# Designing a minibinder against a glyoxalase-like domain

This site on a glyoxalase-like domain-containing protein posed a problem of mixed chemistry. Greasy side chains on a helix and neighboring strands lay among lysine, arginine and aspartate residues. A binder had to cover the nonpolar surface without cutting those charged groups off from water or other polar partners.

Target sequence: MTETNEPAETAETADTPRTAETPAPATPAPLHWKLVIDCANPQSQADFWAAALHYAVEDNSAFIERLLELGAVPREAVVEFHARLAFRDLVAVRHPDDPYDQDSGTGLGRRLLFQRVPEAKTGKNRLHLDLHPAAGEREGEVERLERLGASVLRRVKEPGGEWVVMADPEGNEFCVQ

Starting binder sequence: MTDAERLALSNELLDRLEVALKNDDGSEASKAERRRLRKQIHALAKPVFYGGDAEVPDPFADE

Backbone model:
Amino acid sequence: MTETNEPAETAETADTPRTAETPAPATPAPLHWKLVIDCANPQSQADFWAAALHYAVEDNSAFIERLLELGAVPREAVVEFHARLAFRDLVAVRHPDDPYDQDSGTGLGRRLLFQRVPEAKTGKNRLHLDLHPAAGEREGEVERLERLGASVLRRVKEPGGEWVVMADPEGNEFCVQ
Amino acid sequence: MTDAERLALSNELLDRLEVALKNDDGSEASKAERRRLRKQIHALAKPVFYGGDAEVPDPFADE
Repeated sequence: MTETNEPAETAETADTPRTAETPAPATPAPLHWKLVIDCANPQSQADFWAAALHYAVEDNSAFIERLLELGAVPREAVVEFHARLAFRDLVAVRHPDDPYDQDSGTGLGRRLLFQRVPEAKTGKNRLHLDLHPAAGEREGEVERLERLGASVLRRVKEPGGEWVVMADPEGNEFCVQ
Repeated sequence: MTDAERLALSNELLDRLEVALKNDDGSEASKAERRRLRKQIHALAKPVFYGGDAEVPDPFADE
């Protein structure tokens, strides 16, 4: 008789299988994602959105230096940006409190990746961000975003609320709630 | 494969490429090994830094 070790099953030890009241094996982990935003100029778009969101522009320079040293990236794929080496055709911004890979500068949490593409924007985007300033801060944020290079497209006032529709410097729509 | 896993594998291959460069004896085998490693590094790292629909040529296809 060993009922004293209910825990034989989980005597609270990591070494034993859990009892019937143990949660079932977890459902599949939620997928990780990054948001890729096509653009004409990834450097200026990353600067705008990092400033707009108070995010950090990724510093890939140590990784790029190593790639160049070992012949693992062509020089024409590398430019100078913020006095550091950067990739020519892409720049990402990351939430400053989220984990990131220190060797490459790559964000591993909330991350926007601006990717140079040859195609111009030709219509309304089918995705957009809603930005949520603190209560009472909407108008100040709209003014700040305009100074960064955004434009007001329209102001909305409805019985359920107010918000401002804006465009980023490349015409991508977003809302300030 | 996650971006973190891709970066870890890329760094392992960069470590091997560094050793291969230090041990370069001028042979065709040494040259082929470095080309192989560079192609592998490119394939692993590309999706971390580019969107999945990006058309990025393999810069080492004819190295």

The starting design was a 63-residue minibinder that met the site with two helices and a trailing loop. Each mutant was made from the best design so far, called the incumbent, and compared with it. All structures and outcomes were model predictions, and experiments might tell a different story.

## The helices and the target's charged residues

The first mutant, V48Y, was predicted to bind worse than the starting design. At the end of the binder's second helix, V48 had packed against target T106 while its backbone hydrogen-bonded to target K34 and R111. Tyrosine only grazed target K34, F87 and L90. The pose shifted, and neighboring binder P47 also lost its backbone bond to K34. The larger ring probably kept this stretch of main chain from reaching its partners.

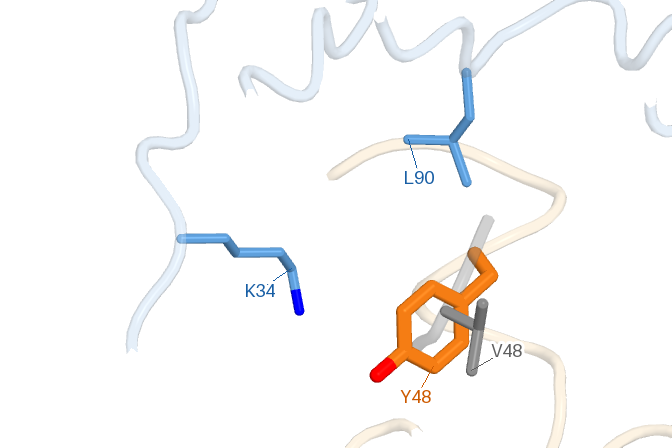
V48Y near target K34 and L90, with the old binder laid onto the new pose, the old side chain in gray, the new one in orange and target residues in blue. These views use one predicted model apiece and draw its polar contacts as dashes; some don't hold up in repeat predictions, and the text doesn't count them.

E18L, in the first helix, was expected to reduce affinity. The glutamate had packed on target L70 and formed a salt bridge with target R66. Leucine kept the packing but could not pair with arginine, which suggested that the charge was worth having.

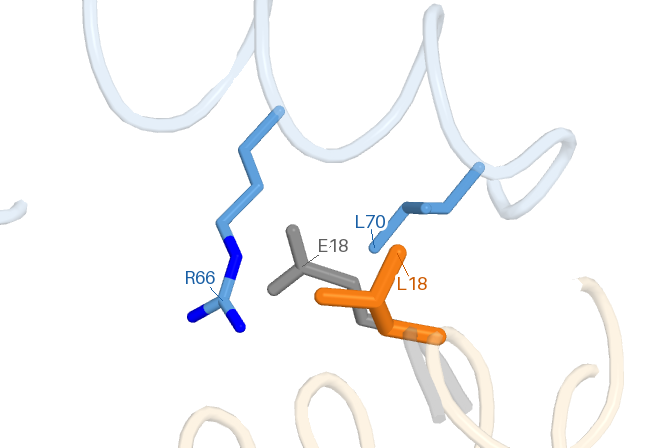
E18L beside target R66 and L70.

A mutant combining R38Y and F49N ranked far lower. Binder R38, in the second helix, had hydrogen-bonded to the backbone of target L70 and G71, while binder F49 had lain against target F63, F87 and L90. The mutant could not be placed on the target with confidence. Losing either the arginine's hydrogen bonds or the ring's hydrophobic surface might have been responsible.

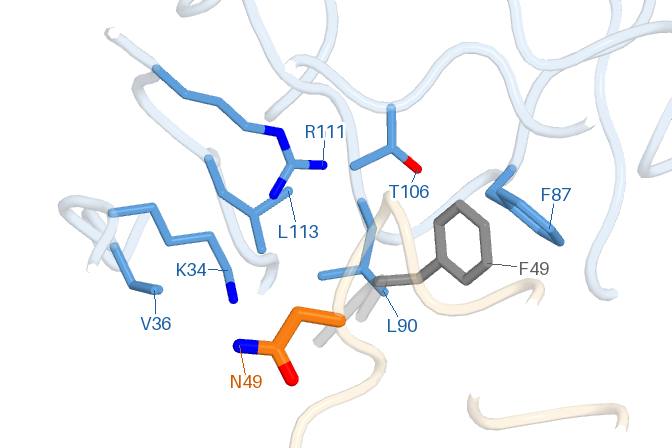
F49N among target residues including F87, L90 and L113.

R34I was predicted to strengthen binding, and this mutant became the incumbent. Neither arginine nor isoleucine at this position in the binder's second helix touched the target consistently, so the contacts did not explain the gain.

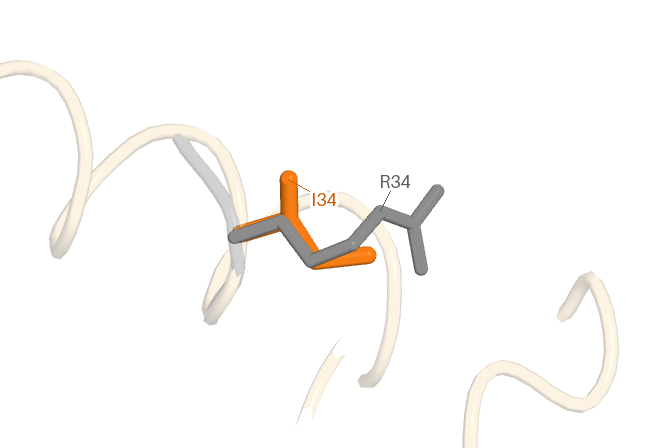
R34I, with no target residue close enough to be drawn.

## Where the second helix meets the loop

Y50N, at the start of the binder's loop, was predicted to weaken binding. Asparagine packed on target L90 as tyrosine had, although binder F49 lost its own contact with L90. A polar amide may have been a poorer neighbor for the leucine.

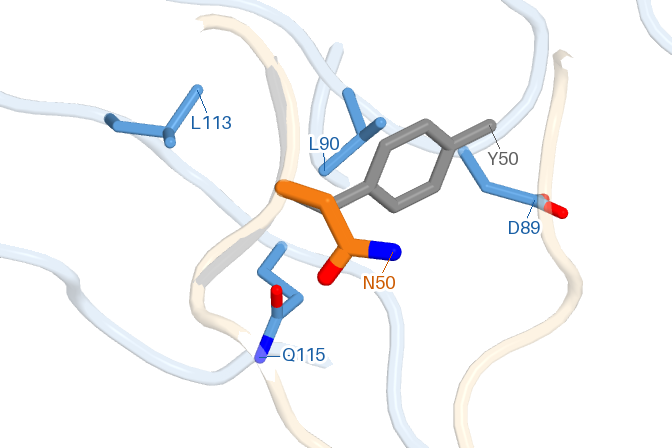
Y50N with target D89, L90, L113 and Q115.

Together, R38I and V48E ranked lower than the incumbent. Isoleucine gave up the arginine's bonds to the target backbone and only brushed target G71. Glutamate formed salt bridges with target K34 and R111, replacing valine's packing on T106 and its backbone bond to R111. The pose moved, and binder L17, P47 and F49 lost contact with target L70, K34 and L90, respectively. The new charge pairs apparently did not cover these losses, though the cost could not be divided between the substitutions.

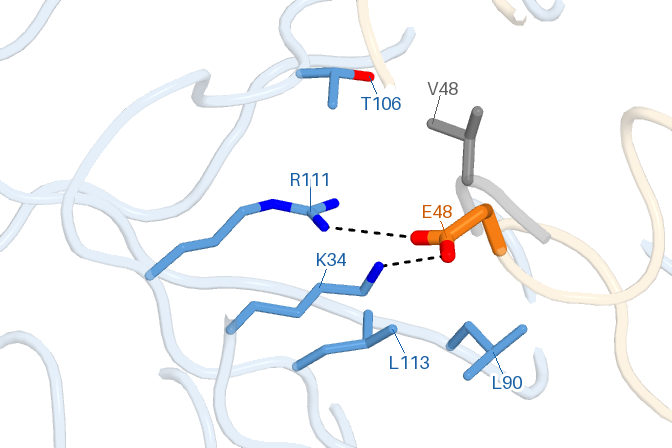
V48E among target residues including K34, T106 and R111.

With Y50V, the binder was predicted to bind worse. Valine made only glancing contact with target L90, L113 and Q115, and binder F49 came away from L90. The loop also rearranged. Binder V56 and P57 gained packing on target Q115 and D89, but binder P59 and F60 left target P74 and A72, and binder E55 approached the like charge of target E119. A side chain that branched so close to the backbone may have disturbed the loop's path.

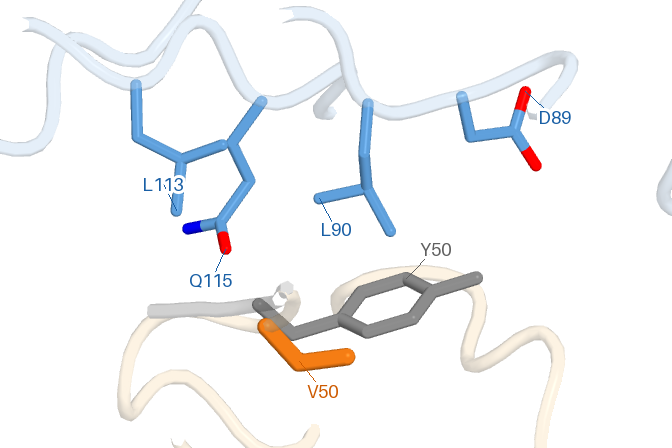
Y50V with target D89, L90, L113 and Q115.

The pairing of H42F and Y50A was expected to enhance affinity greatly, and both substitutions joined R34I in the incumbent. Position 42, in the binder's second helix, had no stable target contact before or after. Alanine still packed on target L90, while binder F49 exchanged L90 for target N60. A small, unbranched residue may have let this corner settle more comfortably, but neither substitution was tested alone, so neither could take the credit. The result also showed that losing the contact between F49 and L90 did not by itself lower a design's rank.

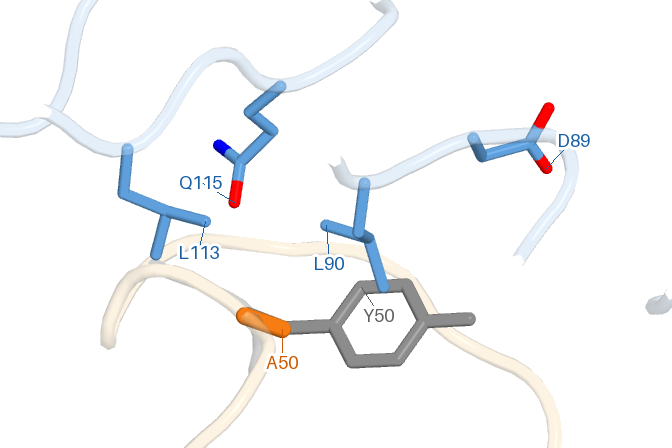
Y50A with target D89, L90, L113 and Q115.

## The target's loops and hydrophobic face

L7N with R38L was predicted to bind far worse. In the binder's first helix, L7 had packed against the target loop bearing D101, S104 and T106. Asparagine offered less nonpolar surface, and leucine at position 38 could not donate the arginine's hydrogen bonds. No reliable pose emerged, so the two effects could not be told apart.

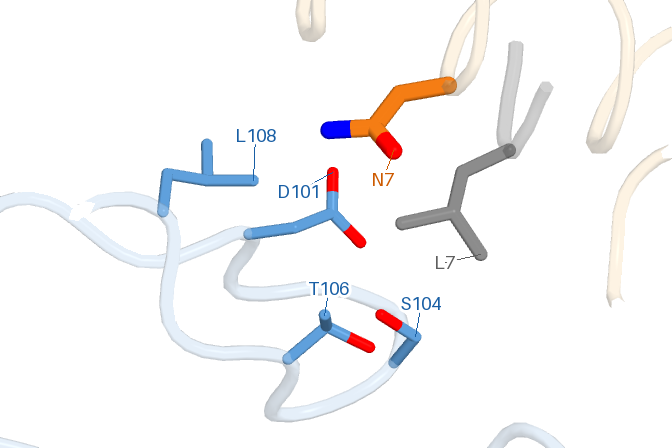
L7N near target D101, S104, T106 and L108, with the mutant laid onto the earlier design's pose.

The mutant carrying L17N and R38Y ranked far below the incumbent and likewise lacked a dependable pose. Binder L17 had packed on target L70 from the first helix, and binder R38 had bonded to the same residue's backbone from the second. Changing both plausibly undid the hold on the end of the target helix. Every replacement of R38 had ranked lower, but each had come with another substitution, leaving the arginine's own contribution uncertain.

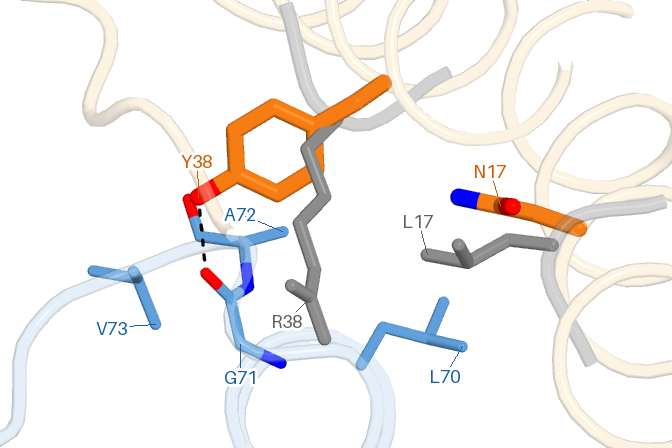
R38Y and L17N around target L70, G71, A72 and V73.

On its own, L7H was expected to reduce affinity sharply. Histidine kept leucine's packing on target S104 and T106 and added a hydrogen bond to T106, but lost D101. Although binder I41 gained contact with target A72, binder A4, P47 and V48 lost their contacts with target L108, K34 and T106, respectively. Leucine's nonpolar shape seemed to seat both helices against these loops better than a polar ring did, even one with a hydrogen bond to offer.

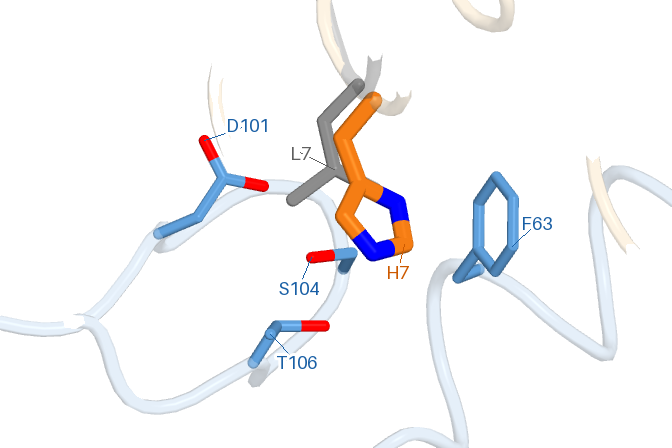
L7H with target F63, D101, S104 and T106.

A large drop in predicted affinity followed F49W. Phenylalanine had packed on target N60, F63 and F87. Tryptophan kept F63 and F87, left N60 and reached L67 and L90, while binder D3 lost its salt bridge with target R111. Touching more hydrophobic residues did not amount to a better fit, perhaps because the indole was too bulky for the space.

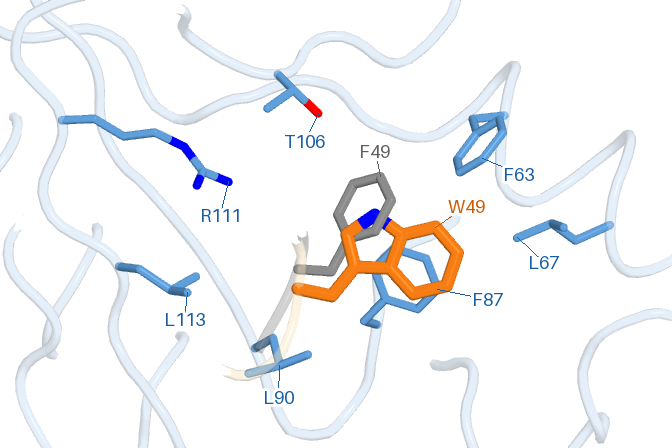
F49W among target residues including F63, L67, F87 and L90.

## Around target L90 and F63

V56I, in the binder's loop, was predicted to bind better and was carried forward in the incumbent. Valine had made no consistent target contact, whereas isoleucine just reached target L90. The extra carbon may have covered a little more nonpolar surface, though so light a touch was at best a partial explanation.

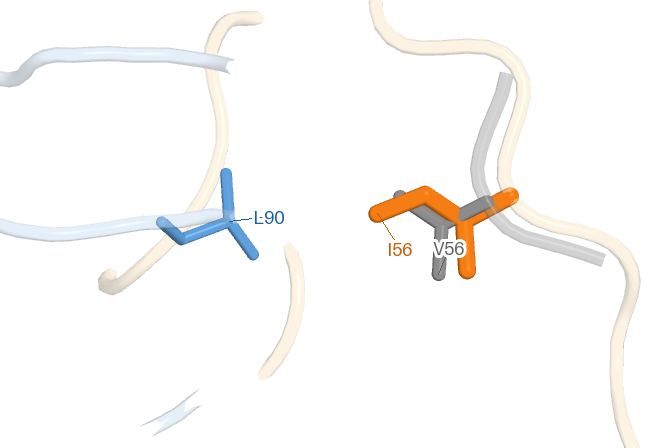
V56I near target L90.

A45D was predicted to weaken binding severely. Alanine in the second helix had packed on target F63, but aspartate only skimmed F63 and L67. Binder L14 also lost F63, binder P47 its bond to target K34, and binder V48 its packing on target T106. A carboxylate is costly to strip of water, and this hydrophobic patch offered it no partner, which probably unsettled the surrounding interface.

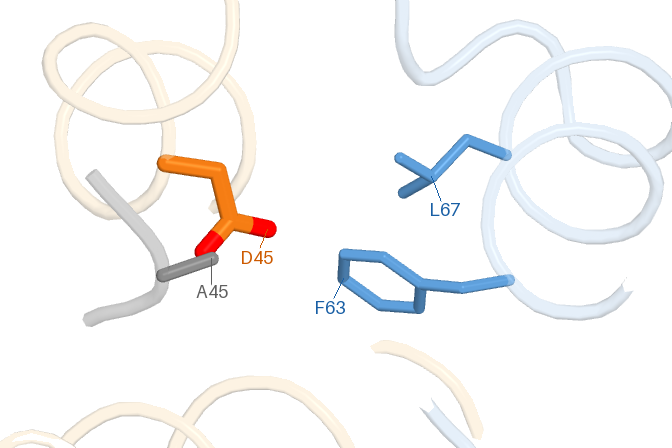
A45D beside target F63 and L67.

Combining V48Y with F49L gave a mutant that ranked much lower. Tyrosine again lost valine's backbone bonds to target K34 and R111 and made only faint contacts. Leucine kept target F63 but not N60 or F87. Binder P47 and A50 also parted from target K34 and L90, and the easing of a like-charge approach between binder D53 and target D38 did not rescue the design. V48Y had been unfavorable alone, but in an earlier incumbent, so the share due to F49L was unclear.

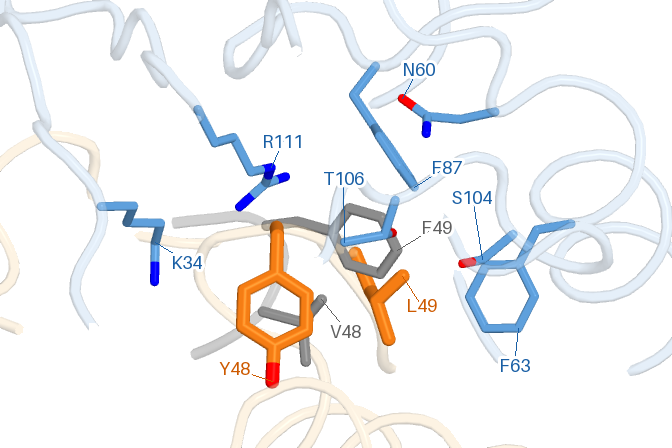
F49L and V48Y among target residues including K34, F63, F87 and R111.

For A50L, the predicted binding was far worse. Leucine packed on target L90 as alanine had, and binder F49 switched back from target N60 to L90. With H42F present in both designs, this comparison isolated position 50 and showed that alanine was preferred to leucine. Added bulk may have displaced the neighboring phenylalanine, although the modest contact changes did not explain the size of the loss.

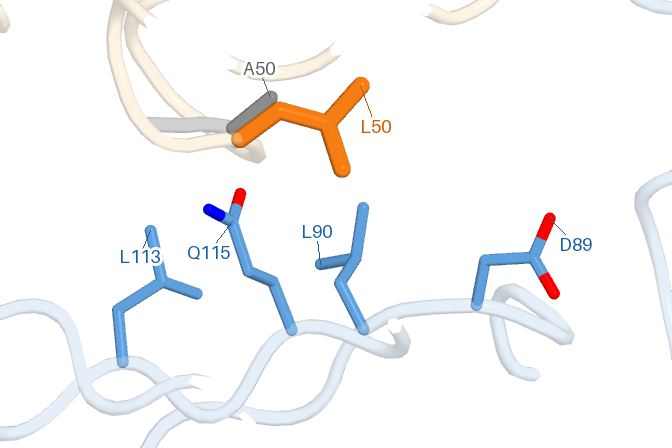
A50L with target D89, L90, L113 and Q115.

N11Q together with D53Y was expected to reduce affinity. In the first helix, asparagine had only brushed the target, while the longer glutamine packed on target F63 and hydrogen-bonded to target R66. In the loop, tyrosine removed the aspartate's closeness to target D38, but also its hydrogen bond to target Q115, and found no lasting contact. That lost bond may have outweighed the gains, though the substitutions were not tested separately.

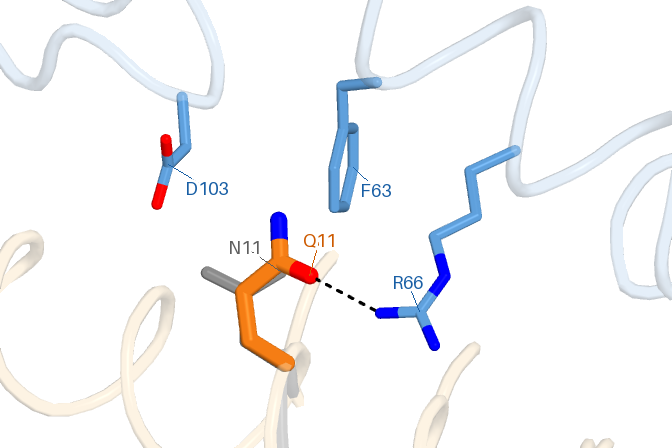
N11Q with target F63, R66 and D103.

## What the target wants from a binder

The best design carried R34I, H42F, Y50A and V56I. It was predicted to bind far better than the starting design, and its interface was modelled with confidence.

Final binder sequence: MTDAERLALSNELLDRLEVALKNDDGSEASKAEIRRLRKQIFALAKPVFAGGDAEIPDPFADE

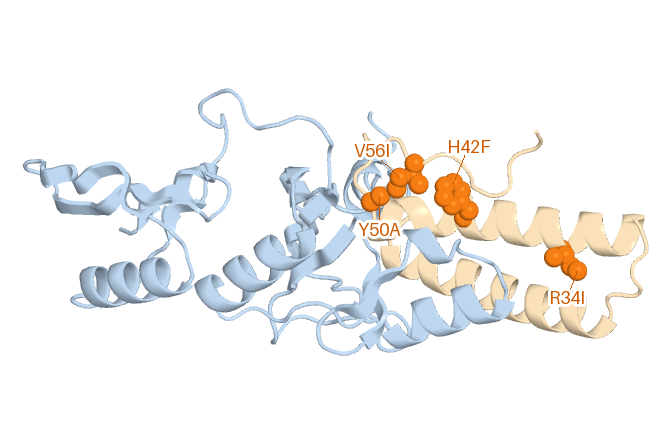
The final complex, with the target in pale blue, the binder in pale orange and the side chains that differ from the start as orange spheres.

The predictions favored closely fitted nonpolar side chains along the target helix from F63 to L70. Binder L14, L17 and L21 covered this face, with a small alanine at position 45 and phenylalanine, rather than tryptophan, at 49. Against the target loop around T106, they favored leucine at binder position 7 and compact valine at 48, where the backbones of binder P47 and V48 could reach target K34 and R111. Near target L90, they favored alanine at binder position 50 and isoleucine at 56. Binder I34 and F42 were retained without any clear role in contact.

Polar partners completed the modelled interface. Binder D15 and E18 paired with target R66, and binder D3 with target K34. Binder R38 bonded to the backbone of target L70 and G71, and binder G51 and D53 to target Q115. Of these, only E18 was tested alone.

The predictions argued against placing a charge on target F63, a polar residue at binder position 7, or extra bulk at binder positions 48 to 50. New hydrogen bonds and salt bridges did not pay off in any mutant that gave up established contacts to make them.